# Designing a minibinder for a bacterial ferritin-like protein

An aspartate lies amid a run of acidic residues on the target, a bacterial ferritin-like domain-containing protein. Side chains from the first and second helices of a 69-residue minibinder converge on it. Every structure and every effect on binding described here comes from a computer prediction, with no laboratory test behind it.

Target sequence: MESMRDLLEHEIQDLYSVESQILEALPTMIENATDPSLRDALEDHLDATEDQKARLEEIAESLEFDVDGEKCKGMAGILKEGSESVKDAEEGAIRDAVIIASAQKVEHYEMAGYGTARSLARLLGETEAAERLEETLDEEKEADRLLTEIAESEVNRQAAAE

Starting binder: SPLRRNIAFARRVLLELLGAIDAYLAGDTSDETVDAVERLAARYQRRLRRVERAAEWERRRRLRRRRNQ

That aspartate is the target's Asp47. All substitutions are in the binder, and the contact partners named for them belong to the target. Each variant is made from, and compared with, the best design so far.

## 1. Arg5Gln and Arg46Lys

Q: Arg5, in the first helix, forms salt bridges with the target's Asp47, Glu50 and Asp51. Arg46, in the second, pairs with Asp44 and rests against Leu146. How do Arg5Gln and Arg46Lys rate as a modification?

A: Very harmful, the prediction says. No reliable bound structure emerges. Glutamine lacks a charge and lysine lacks arginine's broad hydrogen-bonding tip, so either could be responsible.

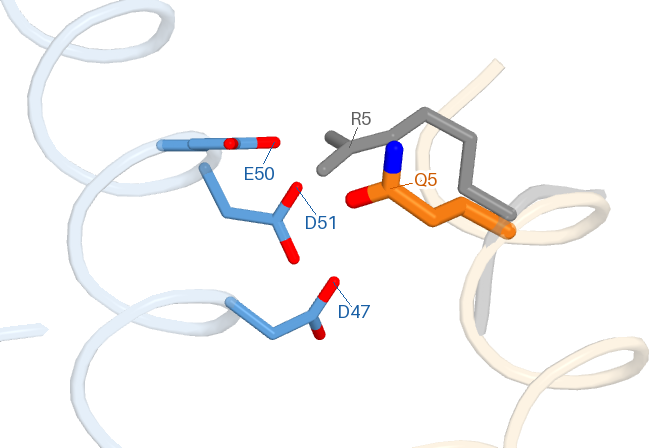
Arg5Gln, overlaid on the earlier pose near Asp47, Glu50 and Asp51, with the old side chain gray, the new one orange and target residues blue. Dashes in these pictures mark polar contacts in a single prediction; the text counts only contacts that most of the models share.

## 2. Arg39Trp and Arg53Thr

Q: In the second helix, Arg39 lies against the target's Pro36, Ser37 and Asp40, forming a salt bridge with the last. Arg53 pairs with Glu139 and Glu142. Would Arg39Trp with Arg53Thr be a step backward?

A: Yes, predicted binding worsens sharply, and the binder's placement becomes uncertain. Neither replacement can balance an acidic partner.

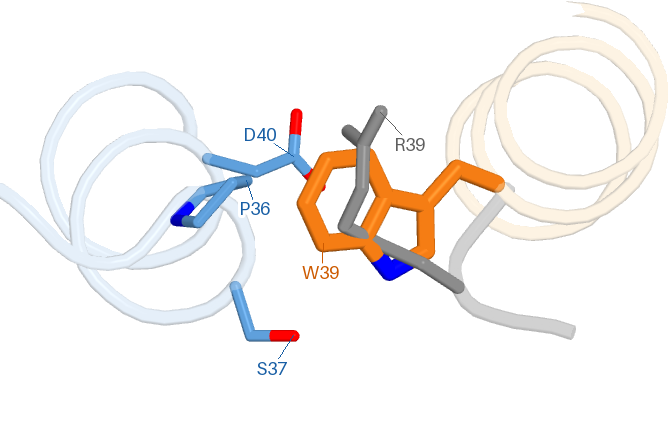
Arg39Trp beside the target's Pro36, Ser37 and Asp40.

## 3. Asn6Tyr and Arg43Leu

Q: Asn6, in the first helix, hydrogen-bonds to the target's Asp51. Arg43, in the second, forms salt bridges with Asp40, Glu43 and Asp44. What effect do Asn6Tyr and Arg43Leu have?

A: Predicted affinity decreases greatly, with no trustworthy docking arrangement. Leucine offers the acid cluster only hydrocarbon, and the bulkier tyrosine may add to the cost.

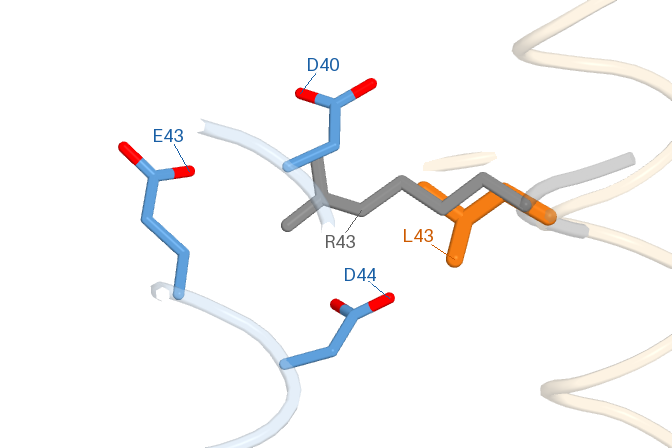
Arg43Leu, overlaid on the earlier pose near the target's Asp40, Glu43 and Asp44.

## 4. Arg43Pro and Arg53Asn

Q: Arg43 meets the target's acids around Asp40, and Arg53 meets Glu139 and Glu142. What would happen if Arg43Pro and Arg53Asn were introduced?

A: Binding is expected to weaken, and the complex is unresolved. Both charges go, and proline, lacking a backbone amide hydrogen, may also disturb the helix.

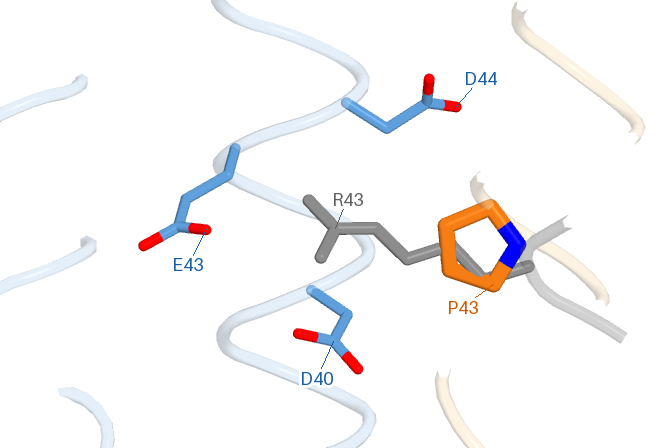
Arg43Pro beside the target's Asp40, Glu43 and Asp44.

## 5. Phe9Trp and Arg53Tyr

Q: Phe9, in the first helix, leans on the target's Asp47, while Arg53 pairs with Glu139 and Glu142. How does affinity change with Phe9Trp and Arg53Tyr?

A: Predicted affinity falls, and no dependable pose is found. Aromatic rings probably make poor substitutes for charge on this acidic surface.

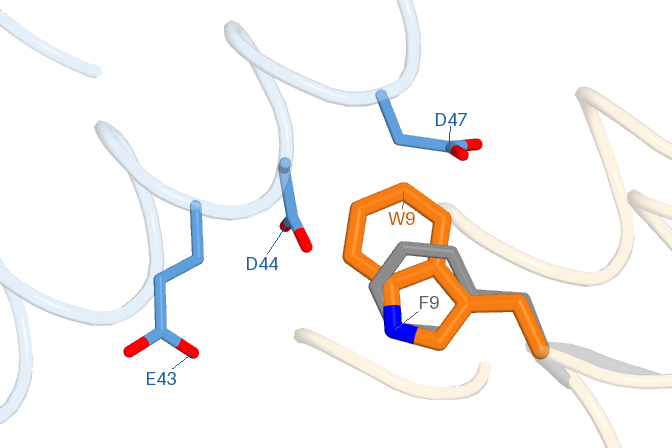
Phe9Trp beside the target's Glu43, Asp44 and Asp47.

## 6. Asn6Lys and Arg39Leu

Q: Asn6 hydrogen-bonds to the target's Asp51, and Arg39 pairs with Asp40. How do Asn6Lys and Arg39Leu rate?

A: Harmful, by prediction, with the binding geometry left in doubt. Net charge is unchanged, which suggests that the location of a charge matters.

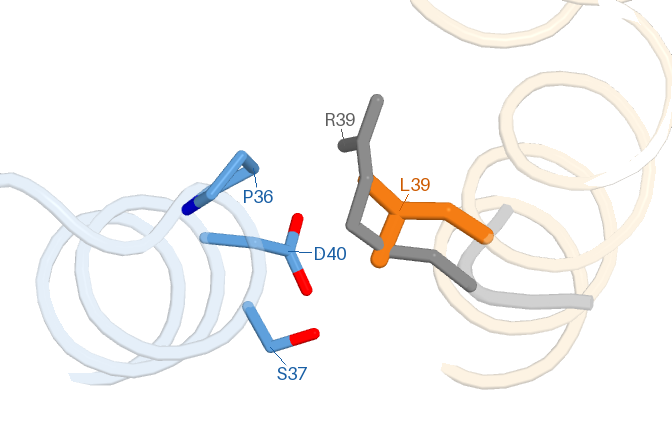
Arg39Leu beside the target's Pro36, Ser37 and Asp40.

## 7. Asn6Ile and Phe9Arg

Q: Asn6 hydrogen-bonds to the target's Asp51, and Phe9 rests on Asp47. Would Asn6Ile with Phe9Arg be a step backward?

A: No, a predicted step forward, and both substitutions are carried on. Arg9 still lies against Asp47 and adds salt bridges to Asp47, Glu50 and Asp51, leaving the binder's Arg5 paired only with Asp51. Ile6 just grazes Asp51. Arginine's fit to the acids is the likelier explanation, though neither change is tested alone.

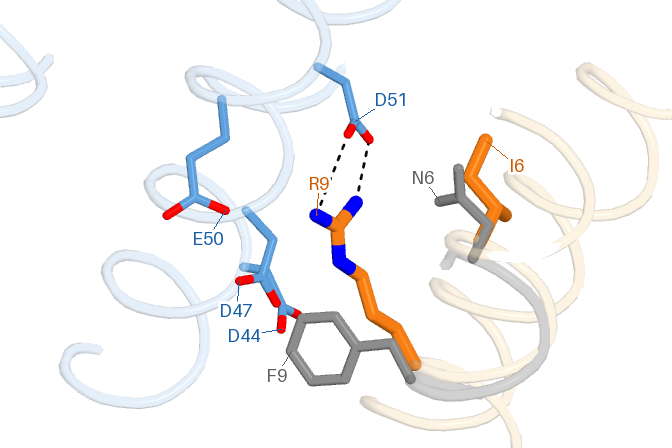
Phe9Arg and Asn6Ile beside the target's Asp44, Asp47, Glu50 and Asp51.

## 8. Arg39Tyr and Arg49Lys

Q: Arg39 pairs with the target's Asp40, and Arg49, further along the second helix, with Glu142. What effect do Arg39Tyr and Arg49Lys have?

A: Predicted affinity decreases steeply, and the binder has no settled position. Lysine preserves charge, so tyrosine is the stronger suspect.

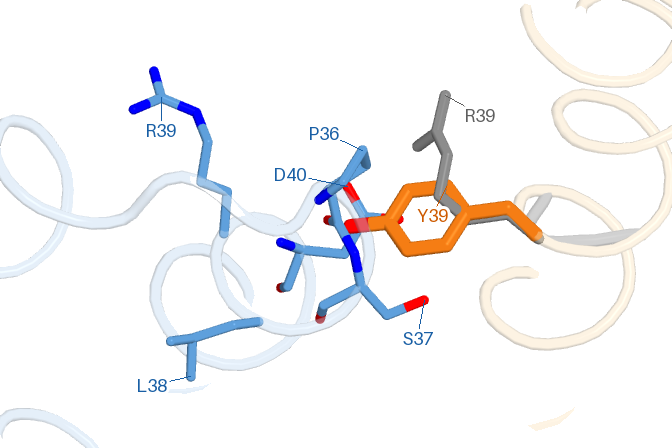
The binder's Arg39Tyr, overlaid on the earlier pose near the target's Pro36, Ser37, Leu38, Arg39 and Asp40.

## 9. Arg5Lys and Arg9Leu

Q: Arg5 pairs with the target's Asp51, and Arg9 with Asp47, Glu50 and Asp51. What would happen if Arg5Lys and Arg9Leu were introduced?

A: Binding is expected to weaken greatly, and no convincing complex forms. Leucine cannot make Arg9's salt bridges, and Lys5 apparently does not compensate.

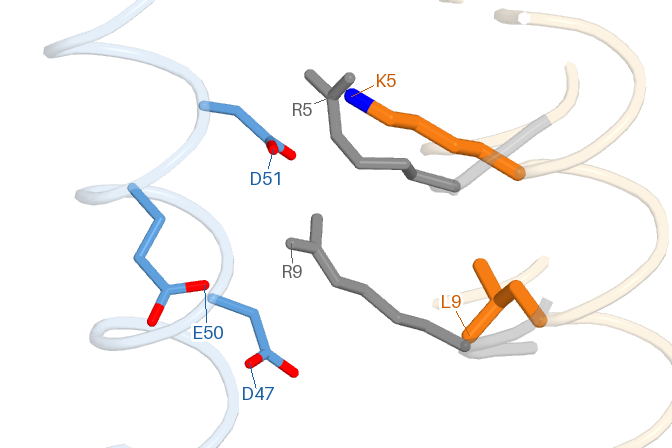
Arg9Leu and Arg5Lys, overlaid on the earlier pose near the target's Asp47, Glu50 and Asp51.

## 10. Arg47Ile and Arg61Thr

Q: In the second helix, Arg47 forms salt bridges with the target's Asp44 and Asp47, while Arg61 sits near the like-charged Arg132. How does affinity change with Arg47Ile and Arg61Thr?

A: Predicted affinity falls. Neither new residue keeps a lasting contact, and the binder's Arg9 loses its bridge to Glu50. The lost polar contacts probably outweigh any relief from repulsion.

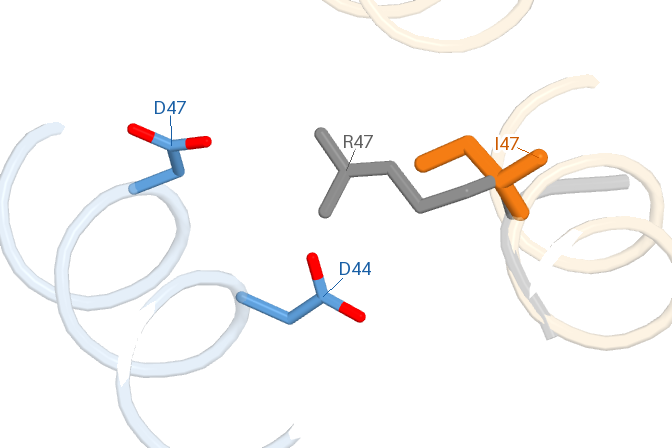
The binder's Arg47Ile beside the target's Asp44 and Asp47.

## 11. Arg39Glu and Arg46His

Q: Arg39 pairs with the target's Asp40, while Arg46 pairs with Asp44 and touches Leu146. How do Arg39Glu and Arg46His rate?

A: Strongly harmful in the prediction, which cannot place the binder securely. Glutamate would likely repel Asp40, and histidine is shorter than arginine and usually uncharged.

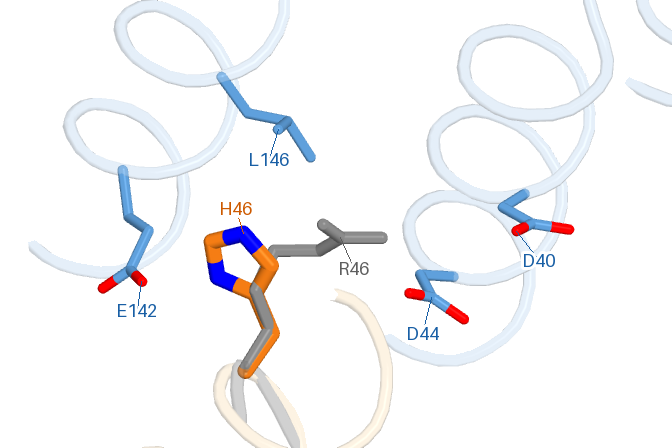
Arg46His, overlaid on the earlier pose near the target's Asp40, Asp44, Glu142 and Leu146.

## 12. Arg39Met and Arg46Leu

Q: Besides their salt bridges, Arg39 rests on the target's Pro36 and Arg46 on Leu146. Would Arg39Met with Arg46Leu be a step backward?

A: Yes, predicted binding is much worse, and the interface is undefined. Hydrophobic chains could imitate the packing, but that seems insufficient without charges for Asp40 and Asp44.

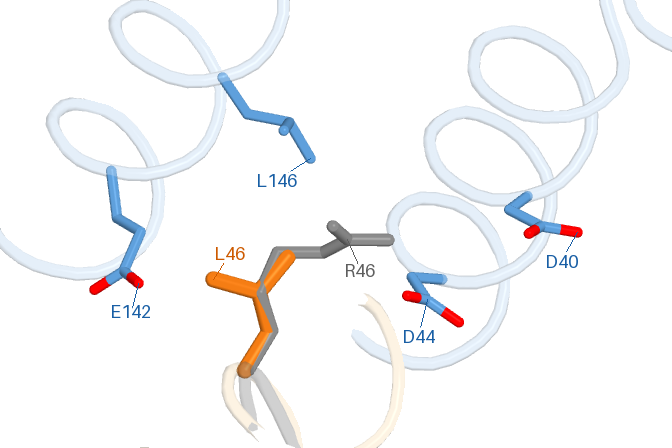
Arg46Leu, overlaid on the earlier pose near the target's Asp40, Asp44, Glu142 and Leu146.

## 13. Arg46Gln and Arg64Phe

Q: Arg46 pairs with the target's Asp44, and Arg64, late in the second helix, with Glu131. What effect do Arg46Gln and Arg64Phe have?

A: Predicted affinity decreases heavily, and no firm pose remains. Glutamine can hydrogen-bond, but neither replacement can form a salt bridge, which may explain the loss.

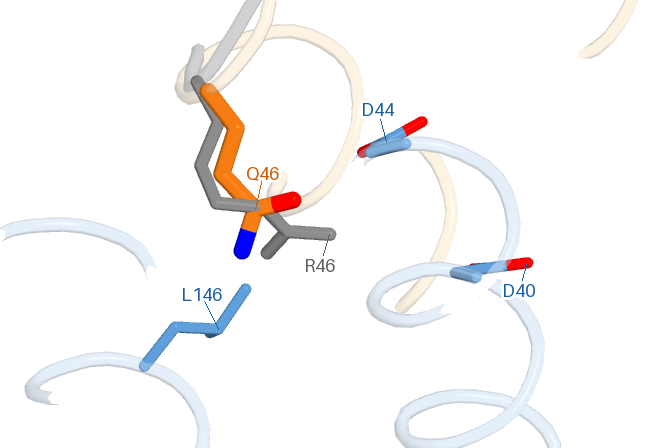
Arg46Gln, overlaid on the earlier pose near the target's Asp40, Asp44 and Leu146.

## 14. Arg47His and Arg64Glu

Q: Arg47 pairs with the target's Asp44 and Asp47, and Arg64 with Glu131. What would happen if Arg47His and Arg64Glu were introduced?

A: Little change is predicted, and the variant is not kept. His47 rests against Asp44 and hydrogen-bonds to it, perhaps supplying what isoleucine could not. Glu64 has no stable partner, so Arg64 looks dispensable. The binder's Arg46 loses its bridge to Asp44, and its Arg39 and Arg43 lose some packing; the contacts do not explain why this costs so little.

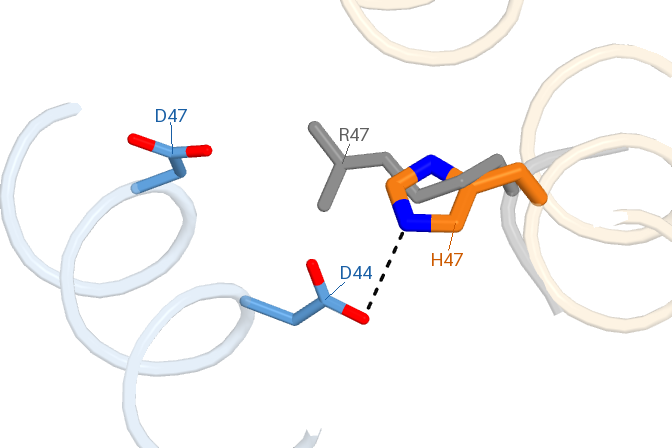
The binder's Arg47His beside the target's Asp44 and Asp47.

## 15. Pro2Glu and Val37Ile

Q: Neither Pro2, at the start of the first helix, nor Val37, in the second, consistently touches the target. How does affinity change with Pro2Glu and Val37Ile?

A: Predicted affinity rises greatly, and both are kept. Glu2 forms salt bridges with the target's Arg55 and Arg132, which probably outweigh its closeness to the like-charged Asp51 and Glu135. Ile37 stays out of contact, though an indirect contribution is possible. The binder's Arg49 leaves Glu142, and its Arg61 no longer sits near Arg132.

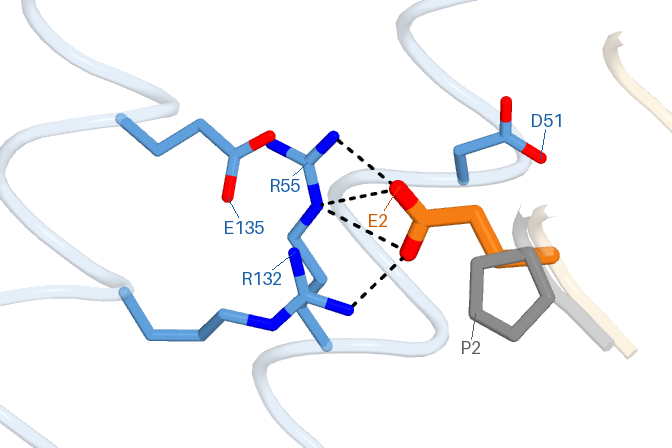
Pro2Glu beside the target's Asp51, Arg55, Arg132 and Glu135.

## 16. Ile6Asn and Asp31Arg

Q: Ile6 only brushes the target's Asp51, and Asp31, in the second helix, has no regular partner. How do Ile6Asn and Asp31Arg rate?

A: Beneficial, by prediction, and both are carried forward. The restored Asn6 hydrogen-bonds to Asp51, and Arg9 gains a hydrogen bond to the backbone of Asp47. Arg31 makes no lasting contact, but its charge could help at a distance, so the credit cannot be divided.

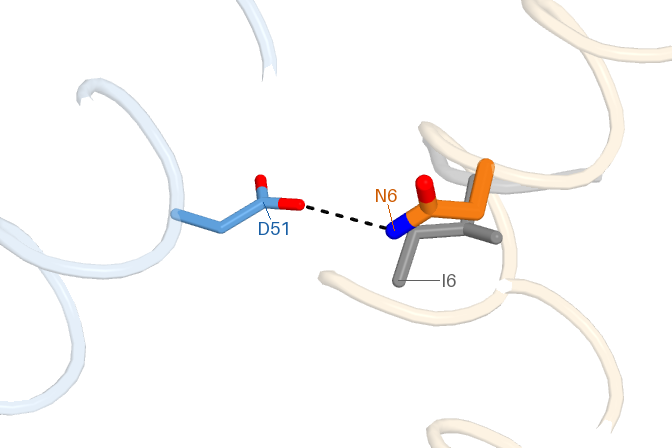
Ile6Asn beside the target's Asp51.

## 17. Arg39Lys and Arg43Ile

Q: Arg39 covers the target's Pro36, Ser37 and Asp40, while Arg43 pairs with Asp40, Glu43 and Asp44. Would Arg39Lys with Arg43Ile be a step backward?

A: Yes, predicted binding worsens greatly. Lys39 keeps the Asp40 salt bridge but loses the packing, and Ile43 hardly reaches Asp40. The binder's Arg46 loses Asp44 and Leu146, while its Arg50 gains a bridge to Asp44 and stops resting on Glu139. One retained charge seems unable to hold this region in place.

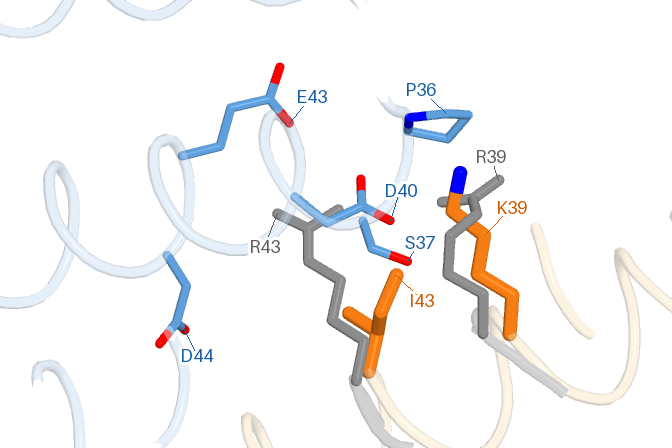
Arg39Lys and Arg43Ile beside the target's Pro36, Ser37, Asp40, Glu43 and Asp44.

## 18. Arg9Glu and Arg43Tyr

Q: Arg9 pairs with the target's Asp47, Glu50 and Asp51, and Arg43 with Asp40, Glu43 and Asp44. What effect do Arg9Glu and Arg43Tyr have?

A: Predicted affinity decreases sharply. Glu9 sits near the like-charged Asp47, and Tyr43 merely rests on Asp40. The binder's Arg50 trades Glu139 for Asp44, which apparently cannot make up for the missing salt bridges.

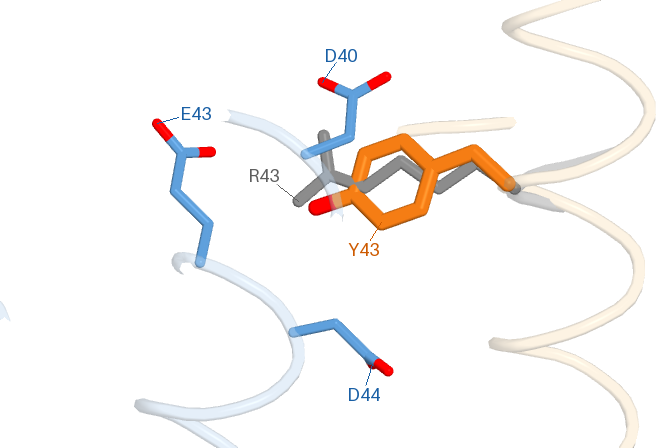
Arg43Tyr beside the target's Asp40, Glu43 and Asp44.

## 19. Arg9Asn and Arg39Val

Q: Arg9 engages the target's acids around Asp47, and Arg39 the patch around Asp40. What would happen if Arg9Asn and Arg39Val were introduced?

A: Binding is expected to weaken greatly. Asn9 scarcely meets Asp47, and Val39 holds no contact. The binder's Arg43 stops packing against Asp44, and its Arg50 loses Glu139. Both replacements probably lack the necessary reach and charge.

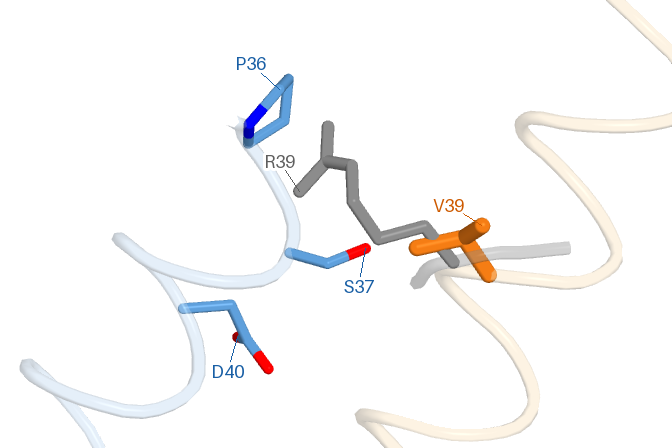
Arg39Val beside the target's Pro36, Ser37 and Asp40.

## What this target wants

The best design is variant 16, which carries Pro2Glu, Phe9Arg, Asp31Arg and Val37Ile, with Asn6 restored. Its interface is modelled with confidence, and it is predicted to bind far better than the starting binder.

Final binder: SELRRNIARARRVLLELLGAIDAYLAGDTSRETVDAIERLAARYQRRLRRVERAAEWERRRRLRRRRNQ

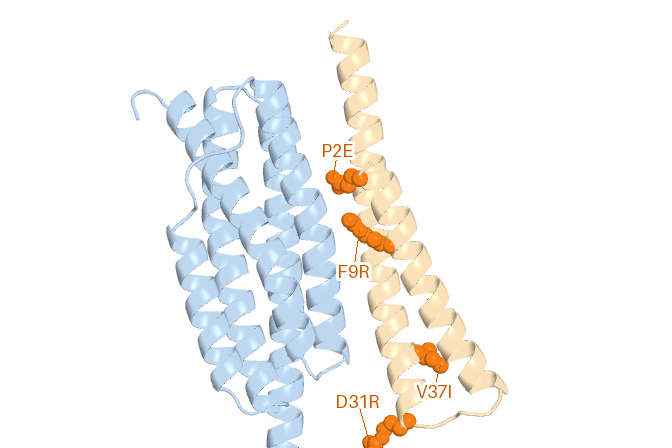
The final complex, with the target pale blue, the binder pale orange and side chains that differ from the start as orange spheres.

The predictions favor long, positive side chains facing the target's acids. On the binder's first helix, that means Arg9 against Asp47, Glu50 and Asp51, with Arg5 and the hydrogen-bonding Asn6 also meeting Asp51. Position 2 appears to suit a negative charge, because it reaches the target's Arg55 and Arg132.

On the second helix, they favor Arg39, Arg43 and Arg46 against the target's Asp40, Glu43 and Asp44. Binder position 47 seems to need a polar partner for Asp44, with arginine or histidine serving. Further along, Arg50, Arg53 and Arg60 pair with the target's Glu139, Glu142 and Glu131, and Trp57 lies against Glu128 and Arg132. The binder's Arg64 appears more negotiable.

The predictions argue against hydrophobic, short or acidic replacements at binder positions 9, 39, 43 and 46, against neutral ones at 53, and against assuming that lysine can stand in for arginine. Because every substitution comes paired with another, these patterns are firmer than the verdict on any single residue.